# Reading a minibinder's interface, edit by edit

A phenylalanine sits among leucines and valines on a broad, greasy helical surface, with polar loops around the edges. That was our site, on DNA phosphorothioation-associated protein 4 from Bacillaceae, or possibly one domain of it. Every structure and binding effect described here was a computational prediction, and none was measured.

Here was the target: MYNRRIRRPKDQEELYLRLTNKKEFGIFDTYKDIFMLSLVIGFLESERISFNESAEPIPWQVFKERTDEPLINLIAVLDTGDLSFAMNGSEEQFHSKITIAEEYACAGIKKLQELIMQDEKNALQIVIDYIQEFESISDCEELNKNRLLKDLNL

And here was the starting binder, with 80 residues and four helices: MDEREQARELFRDVREYRREYPRAPRSPSPRERLRHALFALLPRKGLRALFRRLDGKNPEAGRILEEVYEEFEREDRRRR

Here is the predicted structure of the unmutated complex.
Amino acid sequence: MYNRRIRRPKDQEELYLRLTNKKEFGIFDTYKDIFMLSLVIGFLESERISFNESAEPIPWQVFKERTDEPLINLIAVLDTGDLSFAMNGSEEQFHSKITIAEEYACAGIKKLQELIMQDEKNALQIVIDYIQEFESISDCEELNKNRLLKDLNL
Amino acid sequence: MDEREQARELFRDVREYRREYPRAPRSPSPRERLRHALFALLPRKGLRALFRRLDGKNPEAGRILEEVYEEFEREDRRRR
């Protein structure tokens, strides 16, 4: 239940290592930070990917109760439409929230890798600009239009 | 607990989040810039637009979130 570990896909294990390696393009201090950013990116891209094979998990204890957990809860509510995910509920609800987060992170790290590979020297700014573009597309019309084009695979 | 109270719980958590991660400092370090980008989008600027994701899934939940969010934002503005 509350001692569940956060799984990562087995085939992304090396990517987490590279993203924390300060001698390459490792701009992250911890795996938890990679997971949380990937979770947000996957959610914004509306992409979830399930997986069976996992690498060494991230201990739940490193996730911050006042910041990481509310973000996970918010995304679970927005993913499901079930407002009960806003609370620390049953063990079953906890597992569901974590599975949602794991799947969004699985998808989101692929986009994160794509962004970083454009220009490793400027990777941090590229990621910041990408996230800020979603903020500037908070206009209802632009956000809906971009989502429609994506759904049509254009 | 009814759905409106659940929404209020969610936004109480968002308020706590905003206290921990205020707007970016004037001269942010690289780590602060990344943290700001990660955590500014959902709880501050883009949050309202995201409720529209529920239009096709649970429009009643989306409406409740919108109404409670307006209440939350009014209270937040008074505290400034």

A script made each design by editing the best one so far, which I'll call the parent.

## The central helices and their flanks

We began with Tyr21→Arg + Phe39→Tyr + Lys57→Ile. The binder's Tyr21 had rested on target Thr67, its Phe39 on target Leu71, and its Lys57 had hydrogen-bonded to the backbone of target Asp79. The predicted verdict was destabilizing for binding, and the parent stayed. Tyr39 kept Leu71 and added target Thr67 and a hydrogen bond to target Asp68. But Arg21 found no steady partner, and isoleucine, with no side-chain donor, merely grazed the Asp79 loop. Those losses may have outweighed the gain.

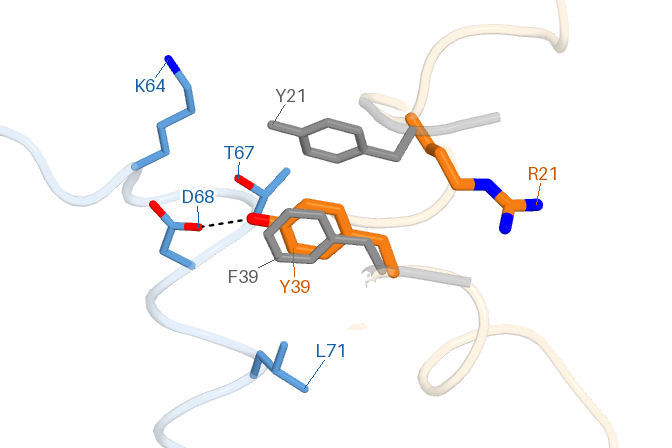
Phe39→Tyr and Tyr21→Arg near target Thr67, Asp68 and Leu71, with old side chains gray, new ones orange and target residues blue. Only one of the repeated predictions is pictured each time, with dashes for its possible hydrogen bonds; the text follows the consensus of the predictions, so the two can differ.

Next came Leu42→Val + Leu50→His + Ile64→Arg. All three original residues had touched hydrophobic side chains on the target: Leu42 met Val40 and Leu71, Leu50 met Phe43 and Leu78, and Ile64 met Leu83. The predicted effect on binding was strongly negative. No reliable pose emerged, so I had no new contacts to read. Shrinking one greasy side chain and making two others polar was plausibly too much at once.

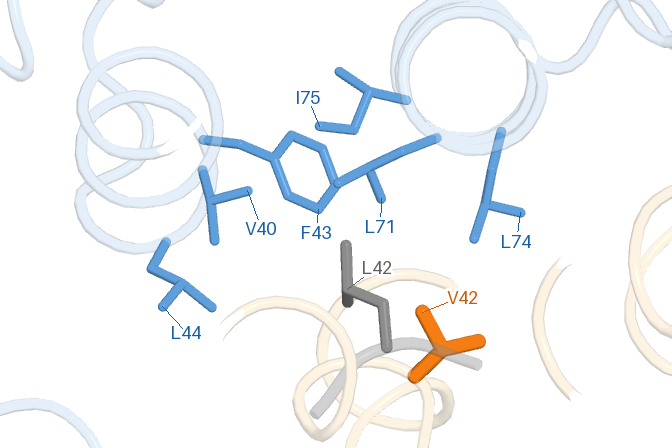
Leu42→Val among target Val40, Phe43, Leu71 and Ile75.

Then we had a single edit, Arg53→Glu. The binder's arginine had lain against target Phe43, hydrogen-bonding to that residue's backbone, to the backbone of target Leu44, and to target Ser46. Our model estimated that the edit sharply diminished binding. Glu53 held no lasting contact. Backbone carbonyls need donors, and a shorter, acidic side chain probably could neither reach nor satisfy them.

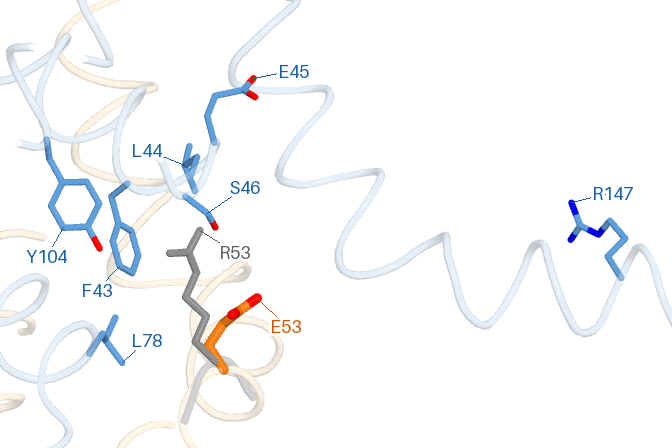
Arg53→Glu beside target Phe43, Leu44 and Ser46.

Lys57→His changed the binder residue that had bonded to the backbone of target Asp79. This variant came out as severely destabilizing for predicted binding, and it could not be placed on the target with confidence. Like the earlier isoleucine, histidine lacks lysine's reach and dependable positive charge, which may matter at this loop.

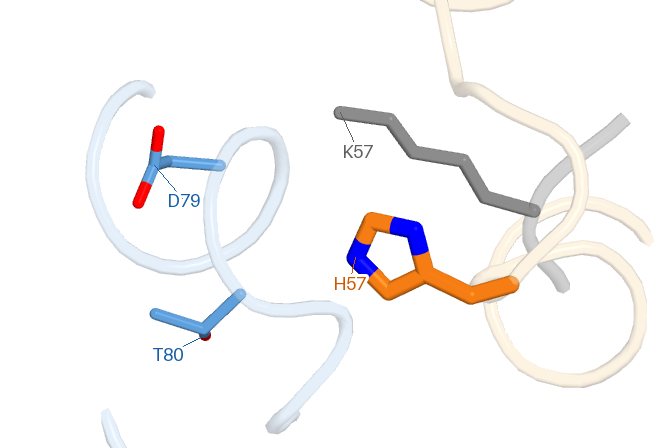
Lys57→His next to target Asp79 and Thr80.

Over on the second helix, Leu34→Met replaced a side chain that had touched target Phe28 and Leu124. The computed effect on binding was positive, and this design became the parent. Met34 kept both partners and added target Ile27, Val127 and Ile128. Methionine is longer than leucine, unbranched and flexible, so it likely settled further into this hydrophobic patch.

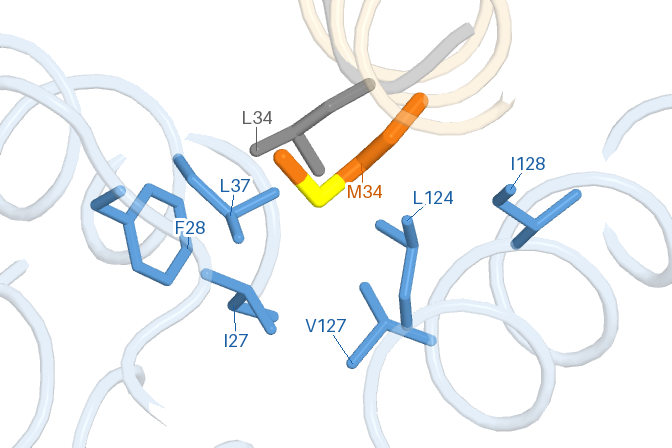
Leu34→Met among target Ile27, Phe28, Leu124, Val127 and Ile128.

Pro22→Arg fell in a binder loop, where the proline had made no steady contact with the target. The model estimated that it reduced binding, and we kept the parent. Arginine found no partner either, and small gains and losses elsewhere did not explain the result. Perhaps proline's rigidity had helped to shape the loop.

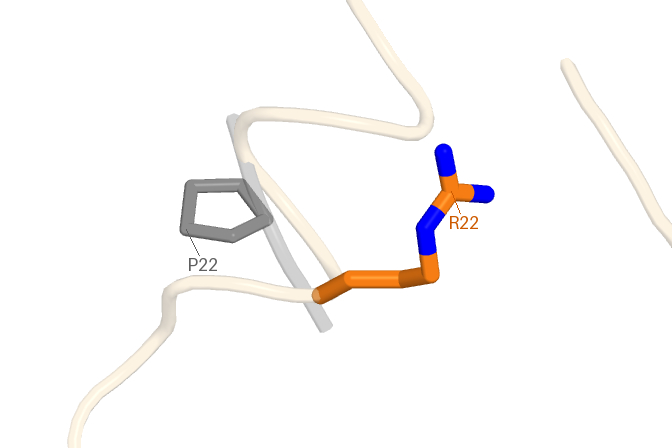
Pro22→Arg, with no target residue near enough to be drawn.

The next design was Glu3→Asp + Pro30→Thr + Arg53→Lys. Glu3 had touched target Leu83, Pro30 had brushed target Leu124 and Ile128, and Arg53 had held its network around target Phe43. The verdict from the prediction was strongly destabilizing. Asp3 kept Leu83, and Thr30 settled against Leu124. Lys53 retained Phe43 and the bond to target Ser46, but lost both backbone hydrogen bonds. I suspected that charge alone could not replace arginine's fan of donors, although the other edits may have contributed.

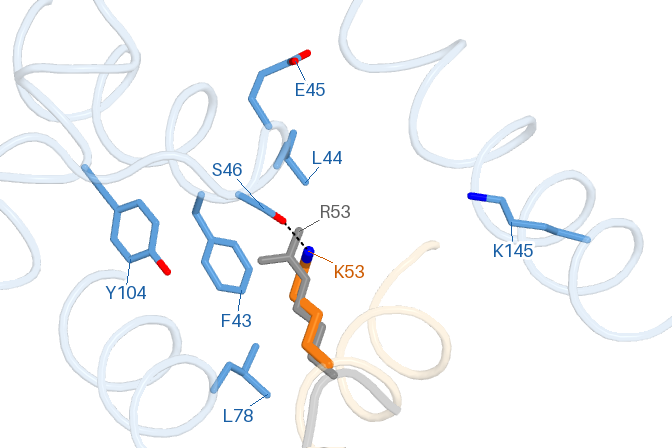
Arg53→Lys beside target Phe43, Leu44 and Ser46.

## The face around target Ile131 and Glu135

Now consider Ala37→Leu + Lys45→Glu + Leu50→Ser. The binder's Ala37 had barely reached target Ile131 and Glu135, its Lys45 had no regular partner, and its Leu50 had covered target Phe43 and Leu78. The modelled effect on binding was positive, and all three edits passed into the new parent.

The binder's new Leu37 met target Ile131 and Gln132, plausibly filling space that alanine had left. Ser50 kept only Leu78, while binder Arg53 traded its bond to target Leu44 for one to target Tyr104. Glu45 landed near target Glu135, an unpromising pairing of like charges. No edit was tested alone, so none could claim the credit.

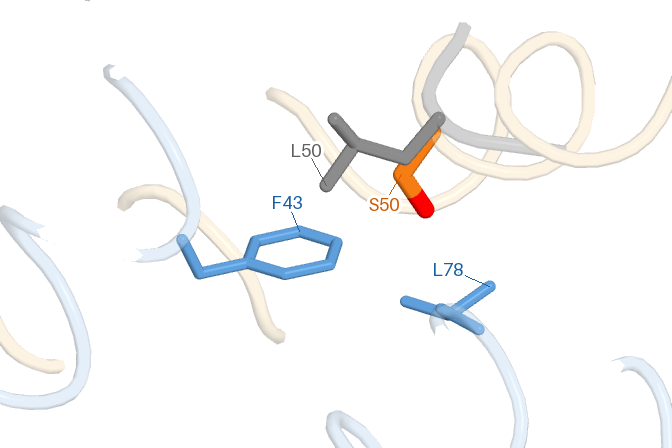
Leu50→Ser facing target Phe43 and Leu78.

Next door, Leu38→Ala trimmed a binder side chain that had pressed on target Leu37 and Val40. Our model estimated that the edit boosted binding, and it was carried forward. Ala38 touched target Ile131, and notice what its neighbor did: binder Phe39 took over both of the leucine's former partners. Removing bulk apparently let the aromatic ring move in and the helix seat more closely.

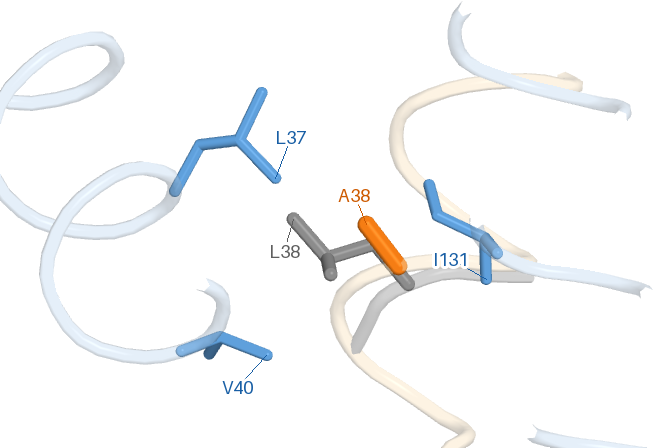
Leu38→Ala near target Leu37, Val40 and Ile131.

Glu45→Lys + Leu47→Pro + Arg52→Ala all fell in the third helix. Binder Glu45 had sat against target Glu135, Leu47 had touched target Leu74, and Arg52 had no steady contact. The predicted verdict was heavily destabilizing. The pose shifted, Lys45 only skimmed target Phe134, and neither Pro47 nor Ala52 engaged the target. Proline may have disturbed the helix, masking any benefit from removing the like-charge pair.

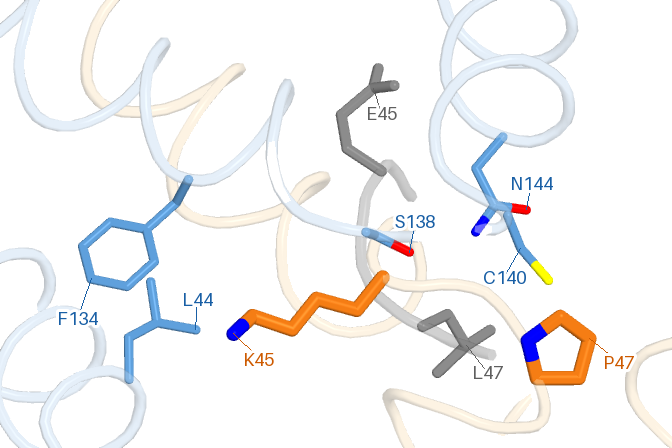
Glu45→Lys and Leu47→Pro near target Leu44, Phe134 and Ser138, with the old binder laid onto the new pose.

## The rim and the first helix

Then came Met1→Leu + Asp13→Tyr + Gly46→Arg. Met1 had leaned on target Met87 and Asp13 on target Pro70, while Gly46 had no fixed partner. The expected effect on binding was strongly negative. Leu1 and Tyr13 kept the old contacts, and Arg46 just brushed target Leu44, Phe134 and Ile137. The binder shifted, and its Leu37 and Phe39 each lost a partner. A long arginine in glycine's place might have crowded the interface, but that edit was not isolated.

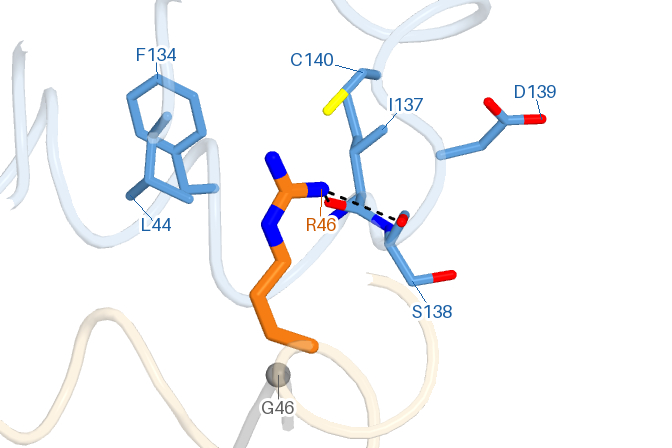
Gly46→Arg near target Leu44, Phe134 and Ile137.

In Met1→Glu + Glu9→Ala + Asn58→Leu, the first two original residues had both touched target Met87. Asn58 had nestled against target Gly81 and hydrogen-bonded to its backbone. The model estimated a steep drop in binding and offered no trustworthy pose. Leucine's side chain cannot form a hydrogen bond, and the other edits may have loosened the hold on Met87, but I could not separate these effects.

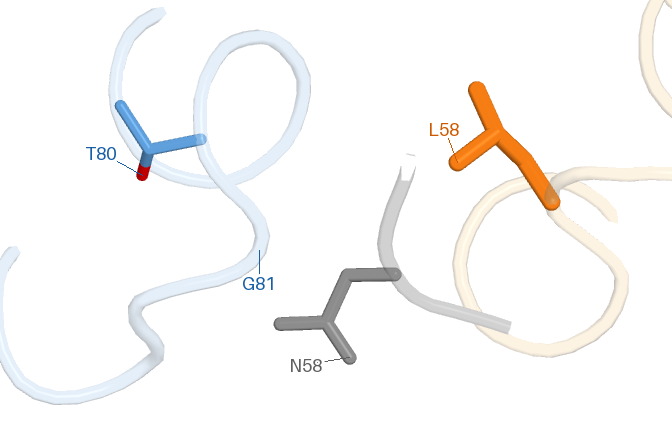
Asn58→Leu by target Thr80 and Gly81, with the variant laid onto the parent's pose.

Another design combined Asp13→Leu + Glu20→Trp + Phe39→Met. Asp13 had touched target Pro70, and Glu20 had formed a salt bridge with target Arg66 while touching target Thr67. Phe39 had spanned target Met36, Leu37, Val40 and Leu71. The combination was predicted to be very destabilizing for binding. Leu13 left Pro70, Trp20 lay on Arg66 without a salt bridge, and Met39 kept only Met36 and Leu71. Losing both a charge pair and the ring's broad coverage could account for this.

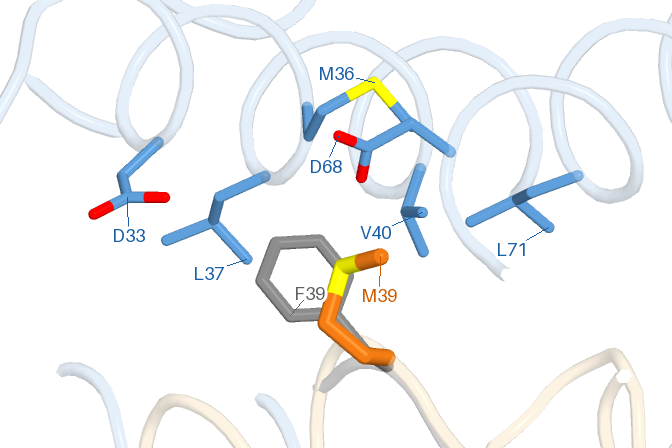
Phe39→Met among target Met36, Leu37, Val40 and Leu71.

## The binder's loops and the surface around target Leu74

Pro43→Leu altered the turn between the binder's second and third helices, where proline had rested on target Leu71 and Leu74. The computed effect on binding was negative, by a wide margin. The leucine made no stable contact, and the pose moved. Greasiness was evidently insufficient; proline probably shaped the turn while presenting its ring to the target.

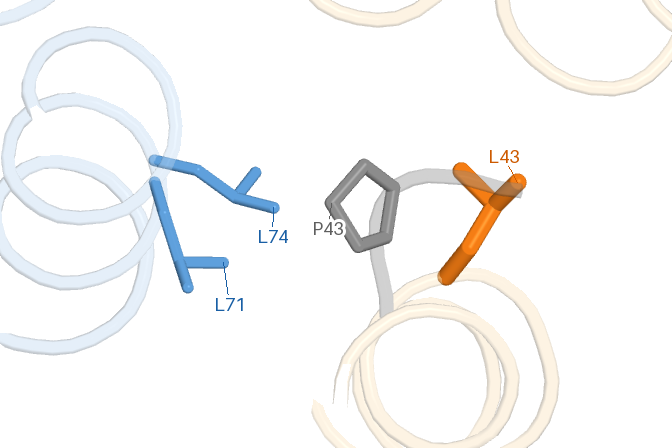
Pro43→Leu opposite target Leu71 and Leu74.

Asn58→Arg changed the binder loop residue that had touched target Gly81 and bonded to its backbone. Our model estimated that this diminished binding, so the parent remained. Arg58 preserved both interactions, which left the result unexplained locally. Farther away, binder Phe39 lost target Val40 and Leu71, and binder Leu41 lost target Leu44, hinting at a subtle change in seating.

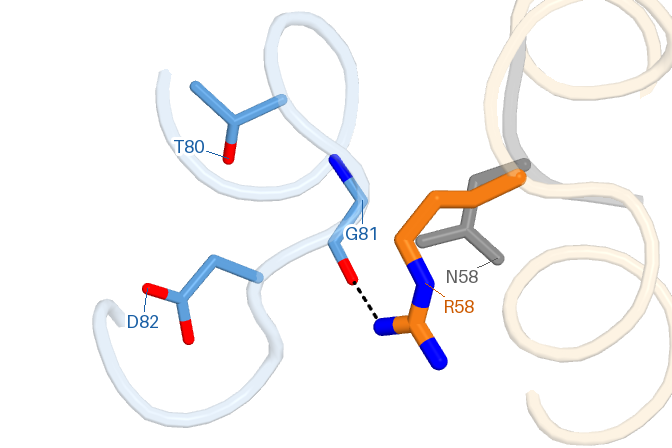
Asn58→Arg beside target Thr80, Gly81 and Asp82.

Leu47→Pro then appeared alone, removing the leucine that had touched target Leu74. The predicted verdict was strongly destabilizing. Pro47 had no steady contact, and several peripheral contacts fell away. Proline lacks a backbone amide hydrogen, so it may have distorted the third helix as well as uncovering Leu74. This edit could by itself have explained the earlier three-edit design that contained it.

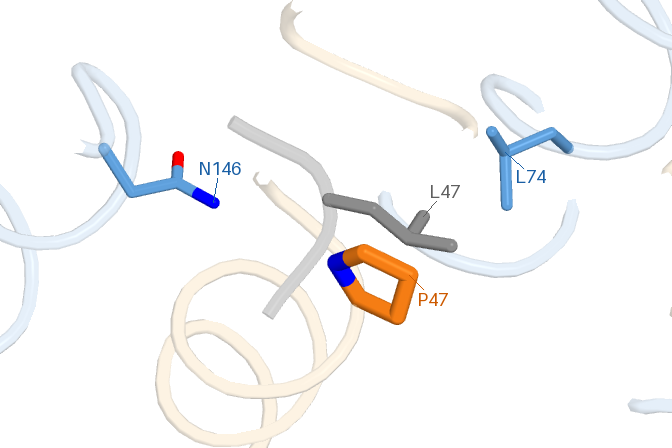
Leu47→Pro near target Leu74 and Asn146.

Leu42→Ala shortened a binder loop residue that, in this parent, had lain against target Phe43 and Ile75. The predicted effect on binding was strongly negative. Ala42 reached only target Val40, and the binder's Leu41 and Pro43 each lost a contact. Leucine seemed to fill a hollow that a methyl group could not, consistent with the earlier design carrying valine here.

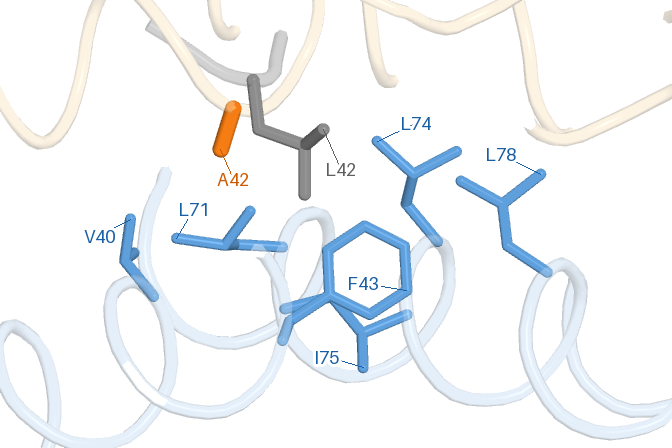
Leu42→Ala among target Val40, Phe43, Leu71 and Ile75.

## What this target asks of a binder

The best design carried Leu34→Met + Ala37→Leu + Leu38→Ala + Lys45→Glu + Leu50→Ser. It was predicted to bind far better than the start, with a confidently modelled interface.

Its sequence was: MDEREQARELFRDVREYRREYPRAPRSPSPRERMRHLAFALLPREGLRASFRRLDGKNPEAGRILEEVYEEFEREDRRRR

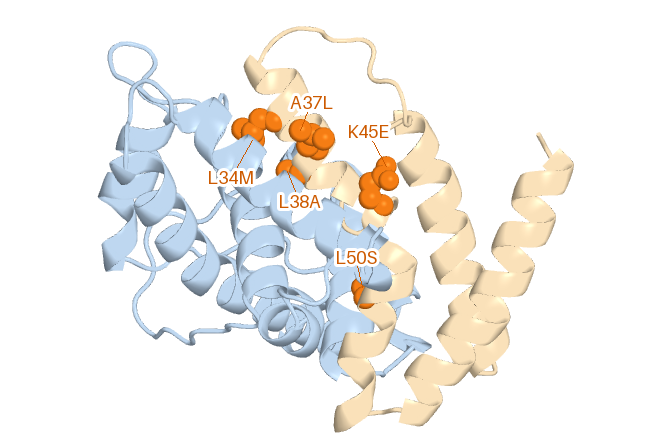
The final complex, with the target pale blue, the binder pale orange and side chains that differ from the start as orange spheres.

The predictions favored a hydrophobic center with carefully matched sizes. On the binder, that meant flexible methionine at 34 for target Phe28, Leu124 and Ile128, and a small alanine at 38, leaving Phe39 room on target Leu37 and Val40. It meant a full leucine at 42 against target Phe43 and Ile75, with Pro43 and Leu47 covering target Leu74. Leucine at binder position 37, glutamate at 45 and serine at 50 were supported only as a group.

Around that center, the predictions favored hydrogen-bond donors facing the target's backbone: binder Arg53 at target Phe43, Lys57 at target Asp79 and Asn58 at target Gly81. More tentatively, they favored keeping binder Glu20 paired with target Arg66. They argued against shrinking the binder's Leu42, putting proline at 47, replacing its loop prolines at 22 and 43, and swapping out those donors, even for residues that looked able to do the same job.